Scientist: The target is an N-terminal E2 ubiquitin-conjugating enzyme from Actinopteri, or possibly one domain of it: MESRLYKTGLFFDVIHRLQKELLALQNDPPPGMTLNEKSVQNTITQWIVDMEGASGTLYEGEKFQLLFKFSGRYPFDSPQVMFTGDNIPVHPHVYSNGHICLSILTEDWSPALSVQSVCLSIISMLSSCKEKVSVSRNNAVVSLICFDICFVT

The starting minibinder is: QSARERRERRLIRRLKKTEKQIHRVILKLLRVSKSKSPDAAAIKARLERELDELYKKYKRLLEEFQAA

Co-folded model of the target and the binder:
Amino acid sequence: MESRLYKTGLFFDVIHRLQKELLALQNDPPPGMTLNEKSVQNTITQWIVDMEGASGTLYEGEKFQLLFKFSGRYPFDSPQVMFTGDNIPVHPHVYSNGHICLSILTEDWSPALSVQSVCLSIISMLSSCKEKVSVSRNNAVVSLICFDICFVT
Amino acid sequence: QSARERRERRLIRRLKKTEKQIHRVILKLLRVSKSKSPDAAAIKARLERELDELYKKYKRLLEEFQAA
């Protein structure tokens, strides 16, 4: 029932925080990143950020999309972030389905962090890659831990 | 109980209307962020004031709903 949603009051706090971060991203985007304005036409609790691989990296000239989803407890819960769309990068910390294995999205998340912090970490993750390989079989345990943490609504 | 339920439905409709108004203003702010118009700063300031008033209205409606 919609009544239960409003009794918690969480929607107001999330929207207020997200409005500030959305405008901050628009005004001062991380390198090679652009908010996809069409993605927020119906809601601001789910966004797409378009990105291009940095010059001098293995991903130079490649274009990716990041999907951000925000729970009603954001920023106390981390954003759920994954690569989406037709071009998912091949990377040791990125699964073929687009899920990203980064500690700041799970156990090291802090409400003091922001979407811009996450974006900069993803840029750094891609830029430091020495070889395009996907998450190996030996990393399957880490993969399960990442998925288990990103479960709640 | 049916009188309380009718009041709650009316408050929910007002909350949803205000949410749509807030969203519309946020979209306008996103557009003005990219604008190079000499009027962009004035337009942004007006939209920010409108958004503040909408947040105040939403908060009052939410408190009214939660008190019922």
């Amino acid at each position: 029932m919609e009544s239960r949603l409003y009794k918690t009051g969480l929607f107001f706090d999330v929207i207020h925080r997200l409005q500030k971060e959305l405008l901050a991203l628009q005004n001062d985007p991380p390198p090679g990143m652009t908010l996809n304005e069409k993605s927020v036409q119906n809601t601001i609790t789910q966004w797409i950020v378009d990105m291009e691989g940095a010059s001098g990296t293995l991903y130079e000239g490649e274009k990716f999309q990041l999907l951000f989803k925000f729970s009603g407890r954001y920023p106390f819960d981390s954003p759920q972030v994954m690569f989406t769309g037709d071009n998912i990068p091949v990377h040791p910390h990125v699964y073929s389905n687009g899920h990203i294995c980064l500690s700041i999205l799970t156990e090291d998340w802090s409400p003091a962090l922001s979407v811009q912090s996450v974006c900069l970490s993803i840029i750094s993750m891609l830029s430091s890659c020495k070889e395009k390989v996907s998450v190996s079989r030996n990393n399957a345990v880490v993969s399960l831990i990442c998925f288990d943490i990103c479960f709640v609504t | 109980q049916s009188a309380r339920e009718r009041r709650e439905r009316r408050l929910i409709r007002r909350l949803k209307k205000t949410e749509k108004q807030i969203h519309r203003v946020i979209l306008k702010l996103l557009r003005v962020s990219k604008s190079k118009s000499p009027d962009a700063a004035a337009i942004k300031a007006r939209l920010e004031r409108e958004l503040d008033e909408l947040y105040k209205k939403y908060k009052r409606l939410l408190e009214e709903f939660q008190a019922a």

Colleague: Every structure and outcome here comes from a computed prediction of the interface, not a measurement.

Scientist: In the first round, does changing the binder's isoleucine 26 to histidine and tyrosine 55 to lysine raise, lower or preserve binding?

Colleague: It lowers predicted binding sharply. Ile26 lies against the target's Gln19 and Ile44, and Tyr55 against its Phe12 and His16, but the variant cannot be placed reliably. More polar side chains may spoil that packing, though neither replacement can be blamed alone.

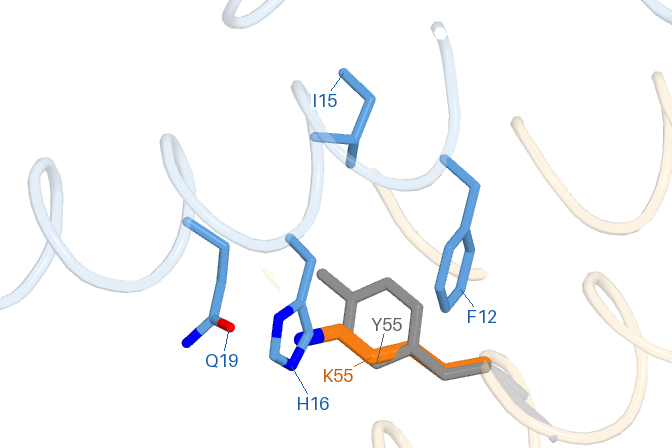
Tyrosine 55 to lysine, overlaid on the earlier pose, with the old side chain gray, the new one orange, and target Phe12, Ile15, His16 and Gln19 blue. In every panel, a dashed line is a polar contact in that particular model; the text goes by what most predictions agree on, which may be fewer bonds.

Scientist: Leucine 27 to tyrosine with leucine 29 to tryptophan: good idea or bad idea?

Colleague: Bad idea; modelled binding drops steeply. Tyr27 keeps leucine's contacts with target Val40 and Gln41 and adds Glu37, while Trp29 keeps target Leu23 and adds Gln19. However, binder His23 loses its hydrogen bond to the target's Val40 backbone, and binder Leu30 loses target Leu35. The larger rings may unseat their neighbours.

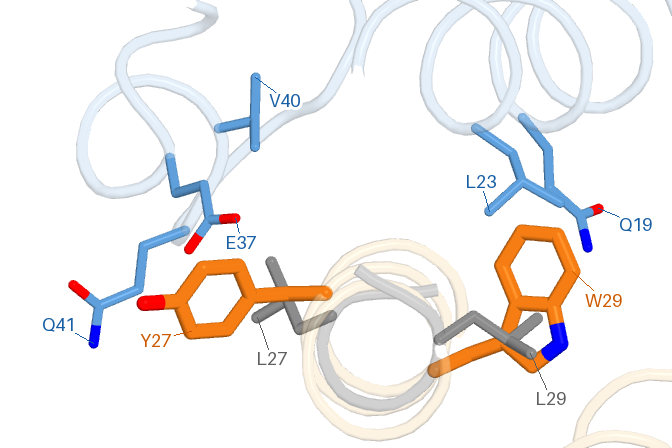
Leucine 27 to tyrosine and leucine 29 to tryptophan, with target Gln19, Leu23, Glu37, Val40 and Gln41.

Scientist: Would leucine 27 to threonine make the binder better?

Colleague: Probably not; it looks far worse, and no dependable bound arrangement emerges. Threonine may be too short and polar to replace leucine against target Val40 and Gln41.

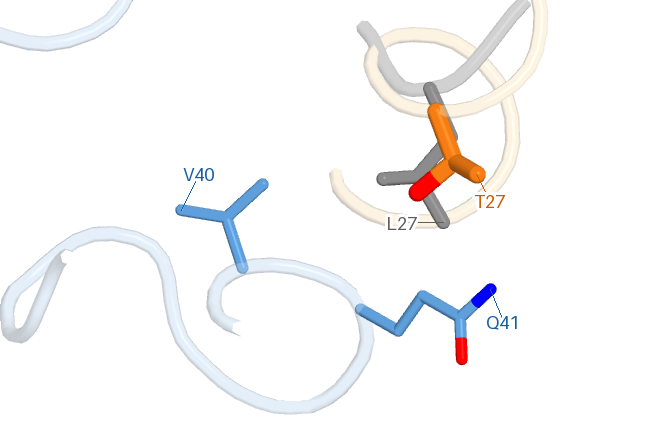
Leucine 27 to threonine, with target Val40 and Gln41.

Scientist: Is leucine 27 to glutamine with leucine 51 to phenylalanine an improvement or a regression?

Colleague: A large predicted regression. Leu27 meets target Val40 and Gln41, and Leu51 meets target Gln19. The variant's placement is too uncertain to show new contacts, and the starting design stays.

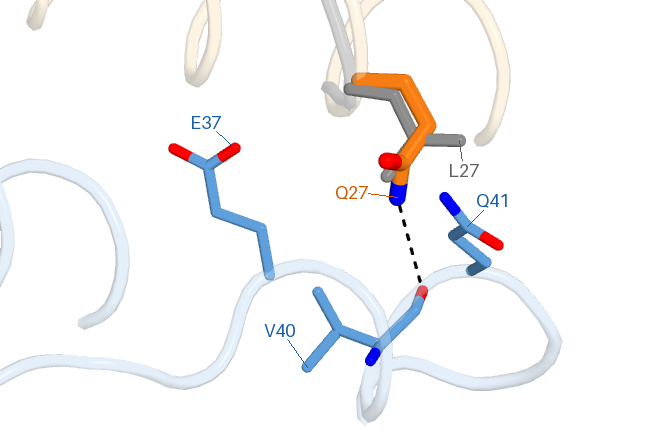
Leucine 27 to glutamine, with target Glu37, Val40 and Gln41.

Scientist: Does the glutamine 66 to tryptophan variant bind more tightly?

Colleague: No, about as tightly in the prediction, so Gln66 stays. Both residues hydrogen-bond to the backbone of target Tyr6 and Lys7 and rest against Lys7. Tryptophan also reaches target Gly9, to no evident benefit.

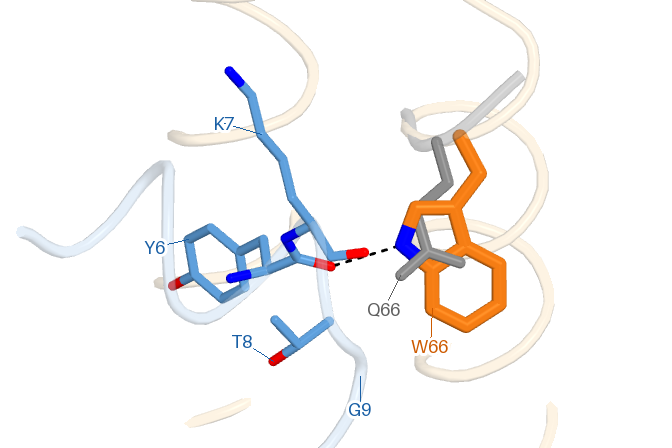
Glutamine 66 to tryptophan, with target Tyr6, Lys7, Thr8 and Gly9.

Scientist: What does tyrosine 55 to methionine do to binding?

Colleague: It raises predicted binding, giving the best design so far. Met55 keeps tyrosine's contacts with target Phe12 and His16 and adds Ile15. Binder Lys59 and Leu62 also reach Phe12, and binder Glu8 forms a salt bridge with target Lys7, although binder Leu51 leaves target Gln19. A flexible, nonpolar chain may fit this hydrophobic patch better than a rigid ring.

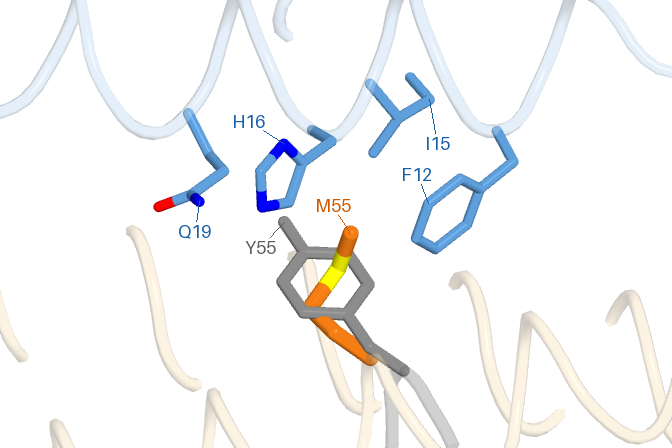
Tyrosine 55 to methionine, with target Phe12, Ile15, His16 and Gln19.

Scientist: On that design, is histidine 23 to asparagine with leucine 62 to tryptophan a good idea?

Colleague: No, computed binding drops. Asn23 hydrogen-bonds to the backbone of target Val40 and Gln41, but loses histidine's packing along Gln41, Asn42 and Thr43. Trp62 keeps target Phe12 and trades Tyr6 for Gly9. The lost loop packing may matter, but this round cannot separate the replacements.

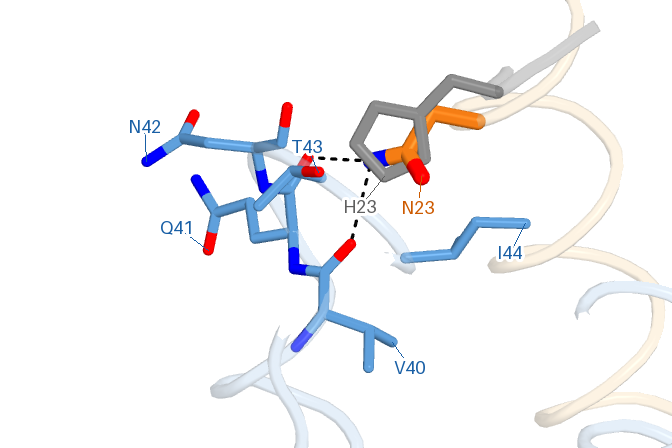
Histidine 23 to asparagine, with target Val40 through Ile44.

Scientist: Would tyrosine 58 to glutamine improve the binder?

Colleague: Probably not; it looks worse. Tyr58 lies against target Phe11 and Phe12, whereas Gln58 hydrogen-bonds to target His16 and Gln19. The binder shifts, and its Ile12 and Leu15 leave target Tyr6. The new bonds apparently do not repay the lost aromatic packing.

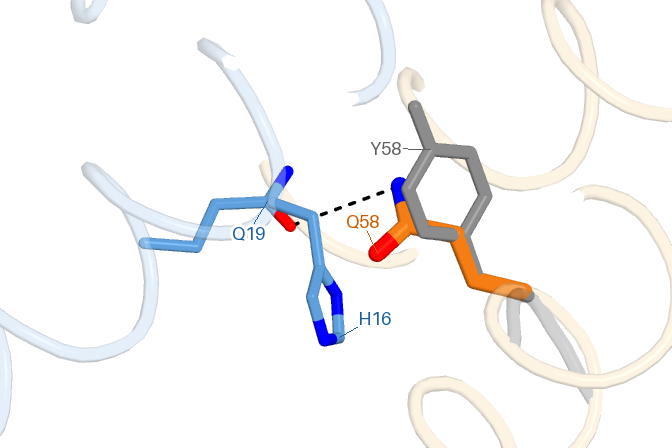
Tyrosine 58 to glutamine, with the old binder overlaid on the new pose beside target His16 and Gln19.

Scientist: Is arginine 9 to tyrosine an improvement or a regression?

Colleague: Neither; it is predicted to perform on par. Neither side chain makes lasting contact with the target, and Arg9 stays.

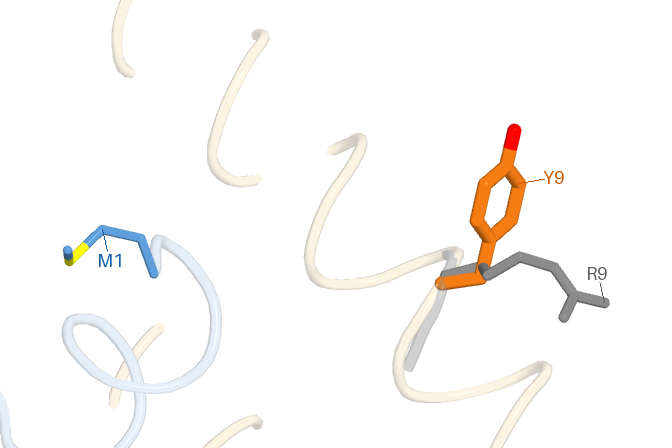
Arginine 9 to tyrosine, with target Met1.

Scientist: Does leucine 30 to arginine give tighter binding than the best design so far?

Colleague: No, much weaker binding is predicted. Leu30 nestles among target Leu22, Leu23, Gln26 and Leu35, while the arginine variant finds no convincing placement. Burying a charge among those leucines is probably costly.

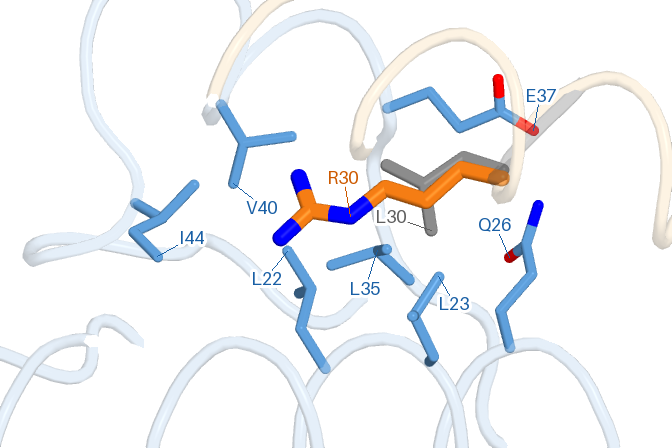
Leucine 30 to arginine, overlaid on the earlier pose, with target Leu22, Leu23, Gln26 and Leu35.

Scientist: Does glutamate 19 to phenylalanine raise, lower or preserve binding?

Colleague: It preserves modelled binding, and Glu19 stays. Glutamate hydrogen-bonds to target Tyr6 and touches Phe11, whereas phenylalanine meets target Ile15. That new nonpolar contact may offset the losses.

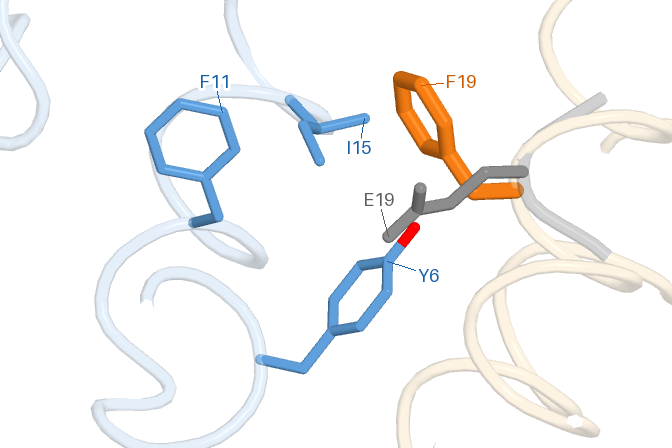
Glutamate 19 to phenylalanine, with target Tyr6, Phe11 and Ile15.

Scientist: Leucine 27 to glutamine by itself: good idea or bad?

Colleague: Bad; predicted binding falls a long way. Gln27 hydrogen-bonds to the target's Val40 backbone but gives up leucine's packing against Val40 and Gln41. This spot seems to value nonpolar contact above a hydrogen bond.

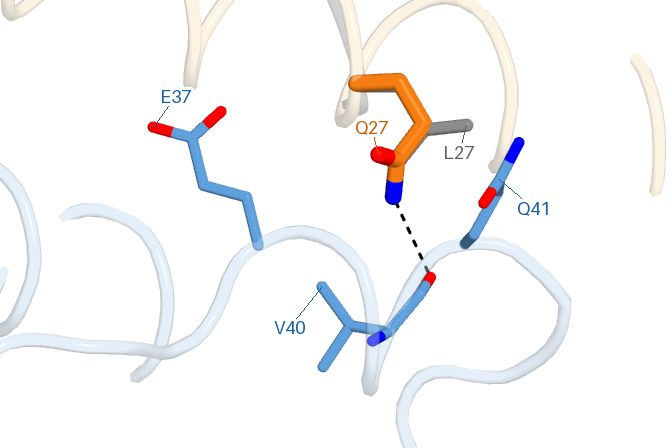
Leucine 27 to glutamine, with target Glu37, Val40 and Gln41.

Scientist: Would leucine 15 to alanine make the binder better?

Colleague: Probably, yes, and it joins Met55 in the best design so far. Leu15 touches target Tyr6, whereas Ala15 touches target Leu10, as binder Lys16 now does. A smaller side chain may let this part of the target settle differently. The contacts don't clearly explain the gain, though: binder Glu8 loses its salt bridge, and each chain's Arg4 comes close to the other's.

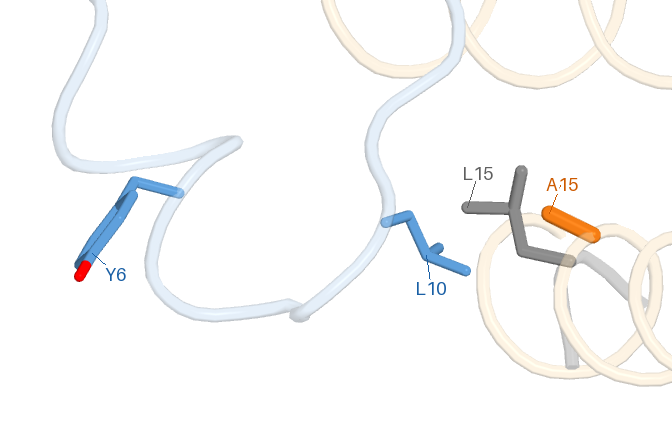
Leucine 15 to alanine, with target Tyr6 and Leu10.

Scientist: Is leucine 30 to arginine with tyrosine 58 to asparagine an improvement or a regression?

Colleague: A large computed regression, with no trustworthy bound structure. It removes Leu30 from the target's leucine cluster and Tyr58 from target Leu10, Phe12 and the Phe11 backbone. Arg30 is very damaging alone, so asparagine's share is unclear.

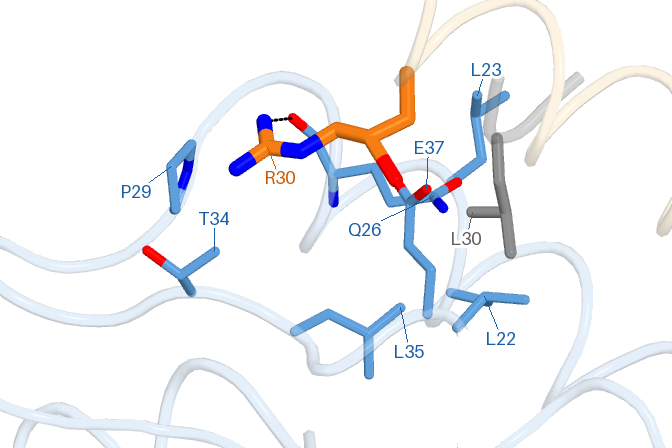
Leucine 30 to arginine, with target Leu22, Leu23, Gln26 and Leu35.

Scientist: Does serine 33 to methionine with leucine 62 to serine tighten binding?

Colleague: Yes, tighter binding is predicted, and both are carried forward. Met33 exchanges serine's hydrogen bond to target Asn27 for packing against Leu23, Gln26 and Asn27. Where Leu62 touches target Leu5, Leu10 and Phe12, Ser62 hydrogen-bonds to the target's Gly9 backbone and meets Phe11. The binder shifts, bringing its Ala15 against target Tyr6 and Phe11. Either replacement, or both, could be responsible.

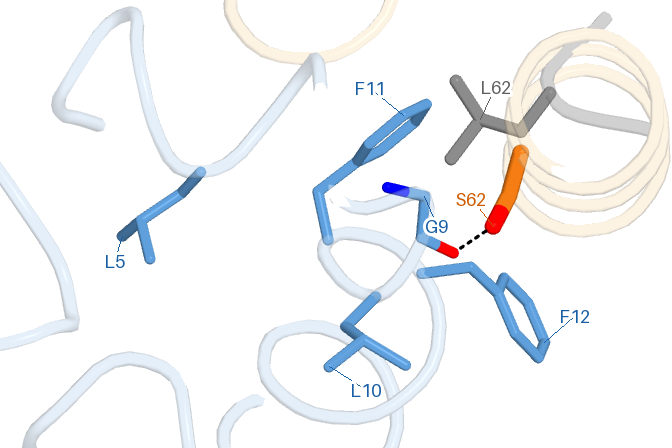
Leucine 62 to serine, with target Leu5, Gly9, Leu10, Phe11 and Phe12.

Scientist: How does leucine 27 to lysine with lysine 59 to alanine affect binding?

Colleague: It lowers expected binding. Lys27 keeps target Gln41 and hydrogen-bonds to its backbone, but loses Val40. Ala59 touches target Phe12 just as lysine does. Earlier rounds make position 27 the likelier cause, though it isn't isolated here.

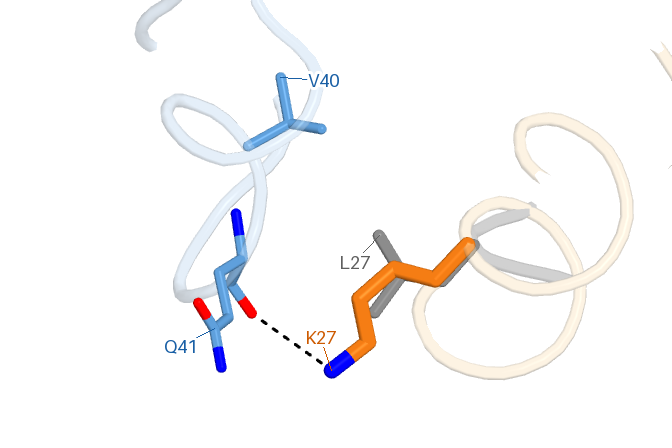
Leucine 27 to lysine, with target Val40 and Gln41.

Scientist: Methionine 33 to threonine: good idea or bad idea?

Colleague: Neither, really. Modelled binding holds steady, and Met33 stays. Threonine keeps target Gln26 and Asn27 but loses Leu23, suggesting that methionine's extra reach matters little.

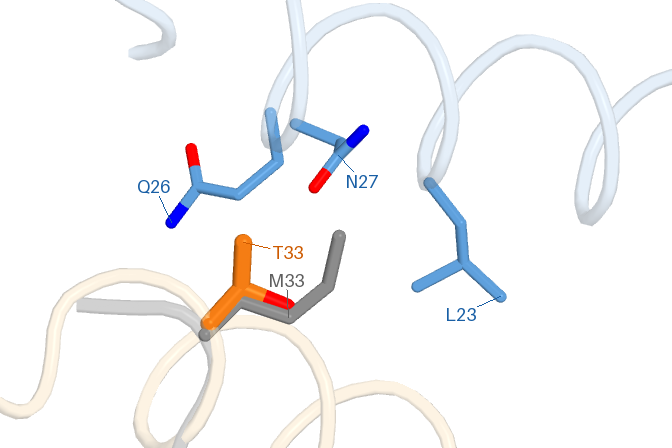
Methionine 33 to threonine, with target Leu23, Gln26 and Asn27.

Scientist: Would lysine 59 to arginine make the binder better?

Colleague: Probably not; it looks unchanged, so Lys59 stays. Both long, positively charged side chains lean on target Phe12.

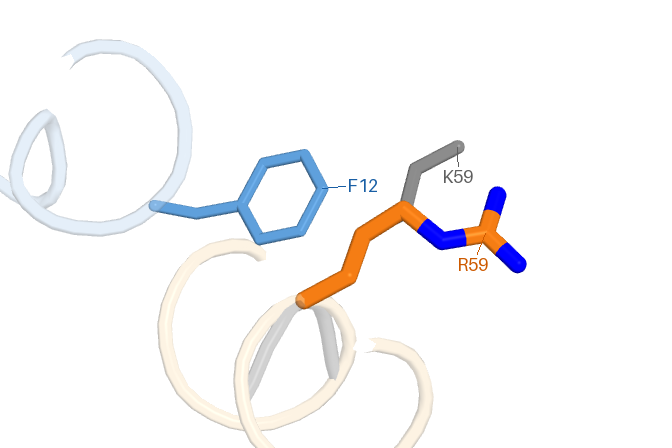
Lysine 59 to arginine, with target Phe12.

Scientist: Which design is best overall?

Colleague: The one combining leucine 15 to alanine, serine 33 to methionine, tyrosine 55 to methionine and leucine 62 to serine. It is predicted to be far better than the start, with a confidently modelled interface: QSARERRERRLIRRAKKTEKQIHRVILKLLRVMKSKSPDAAAIKARLERELDELMKKYKRLSEEFQAA

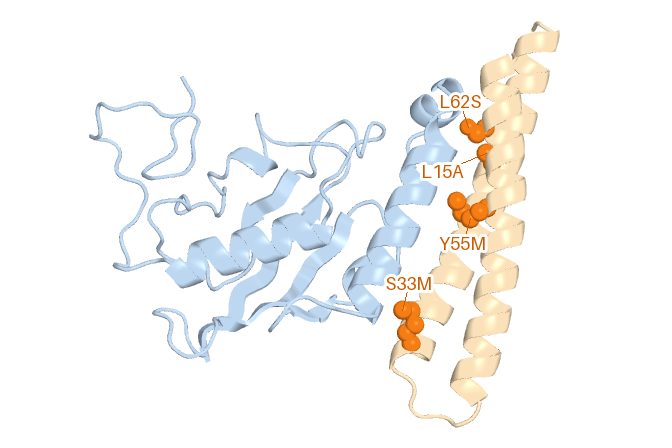
The whole final complex, with the target pale blue, the binder pale orange and side chains that differ from the start as orange spheres.

Scientist: So what does this target want from a binder?

Colleague: On the binder's first helix, the predictions favor leucine at 27, against target Val40 and Gln41, and at 30, among target Leu22, Leu23 and Leu35. They prefer small alanine to leucine at 15 and, more tentatively, histidine at 23 along the target's Gln41 to Thr43 loop.

On the second helix, they favor flexible, nonpolar Met55 and aromatic Tyr58 over the target's Phe11, Phe12 and Ile15 patch. Small, polar Ser62 is favored together with Met33, for which threonine does about as well. Binder positions 9, 19, 59 and 66 tolerate the single replacements tried.

They argue against polar or charged side chains at 27, arginine at 30 and glutamine at 58. At 27 and 58 especially, they favor keeping hydrophobic packing over trading it for hydrogen bonds.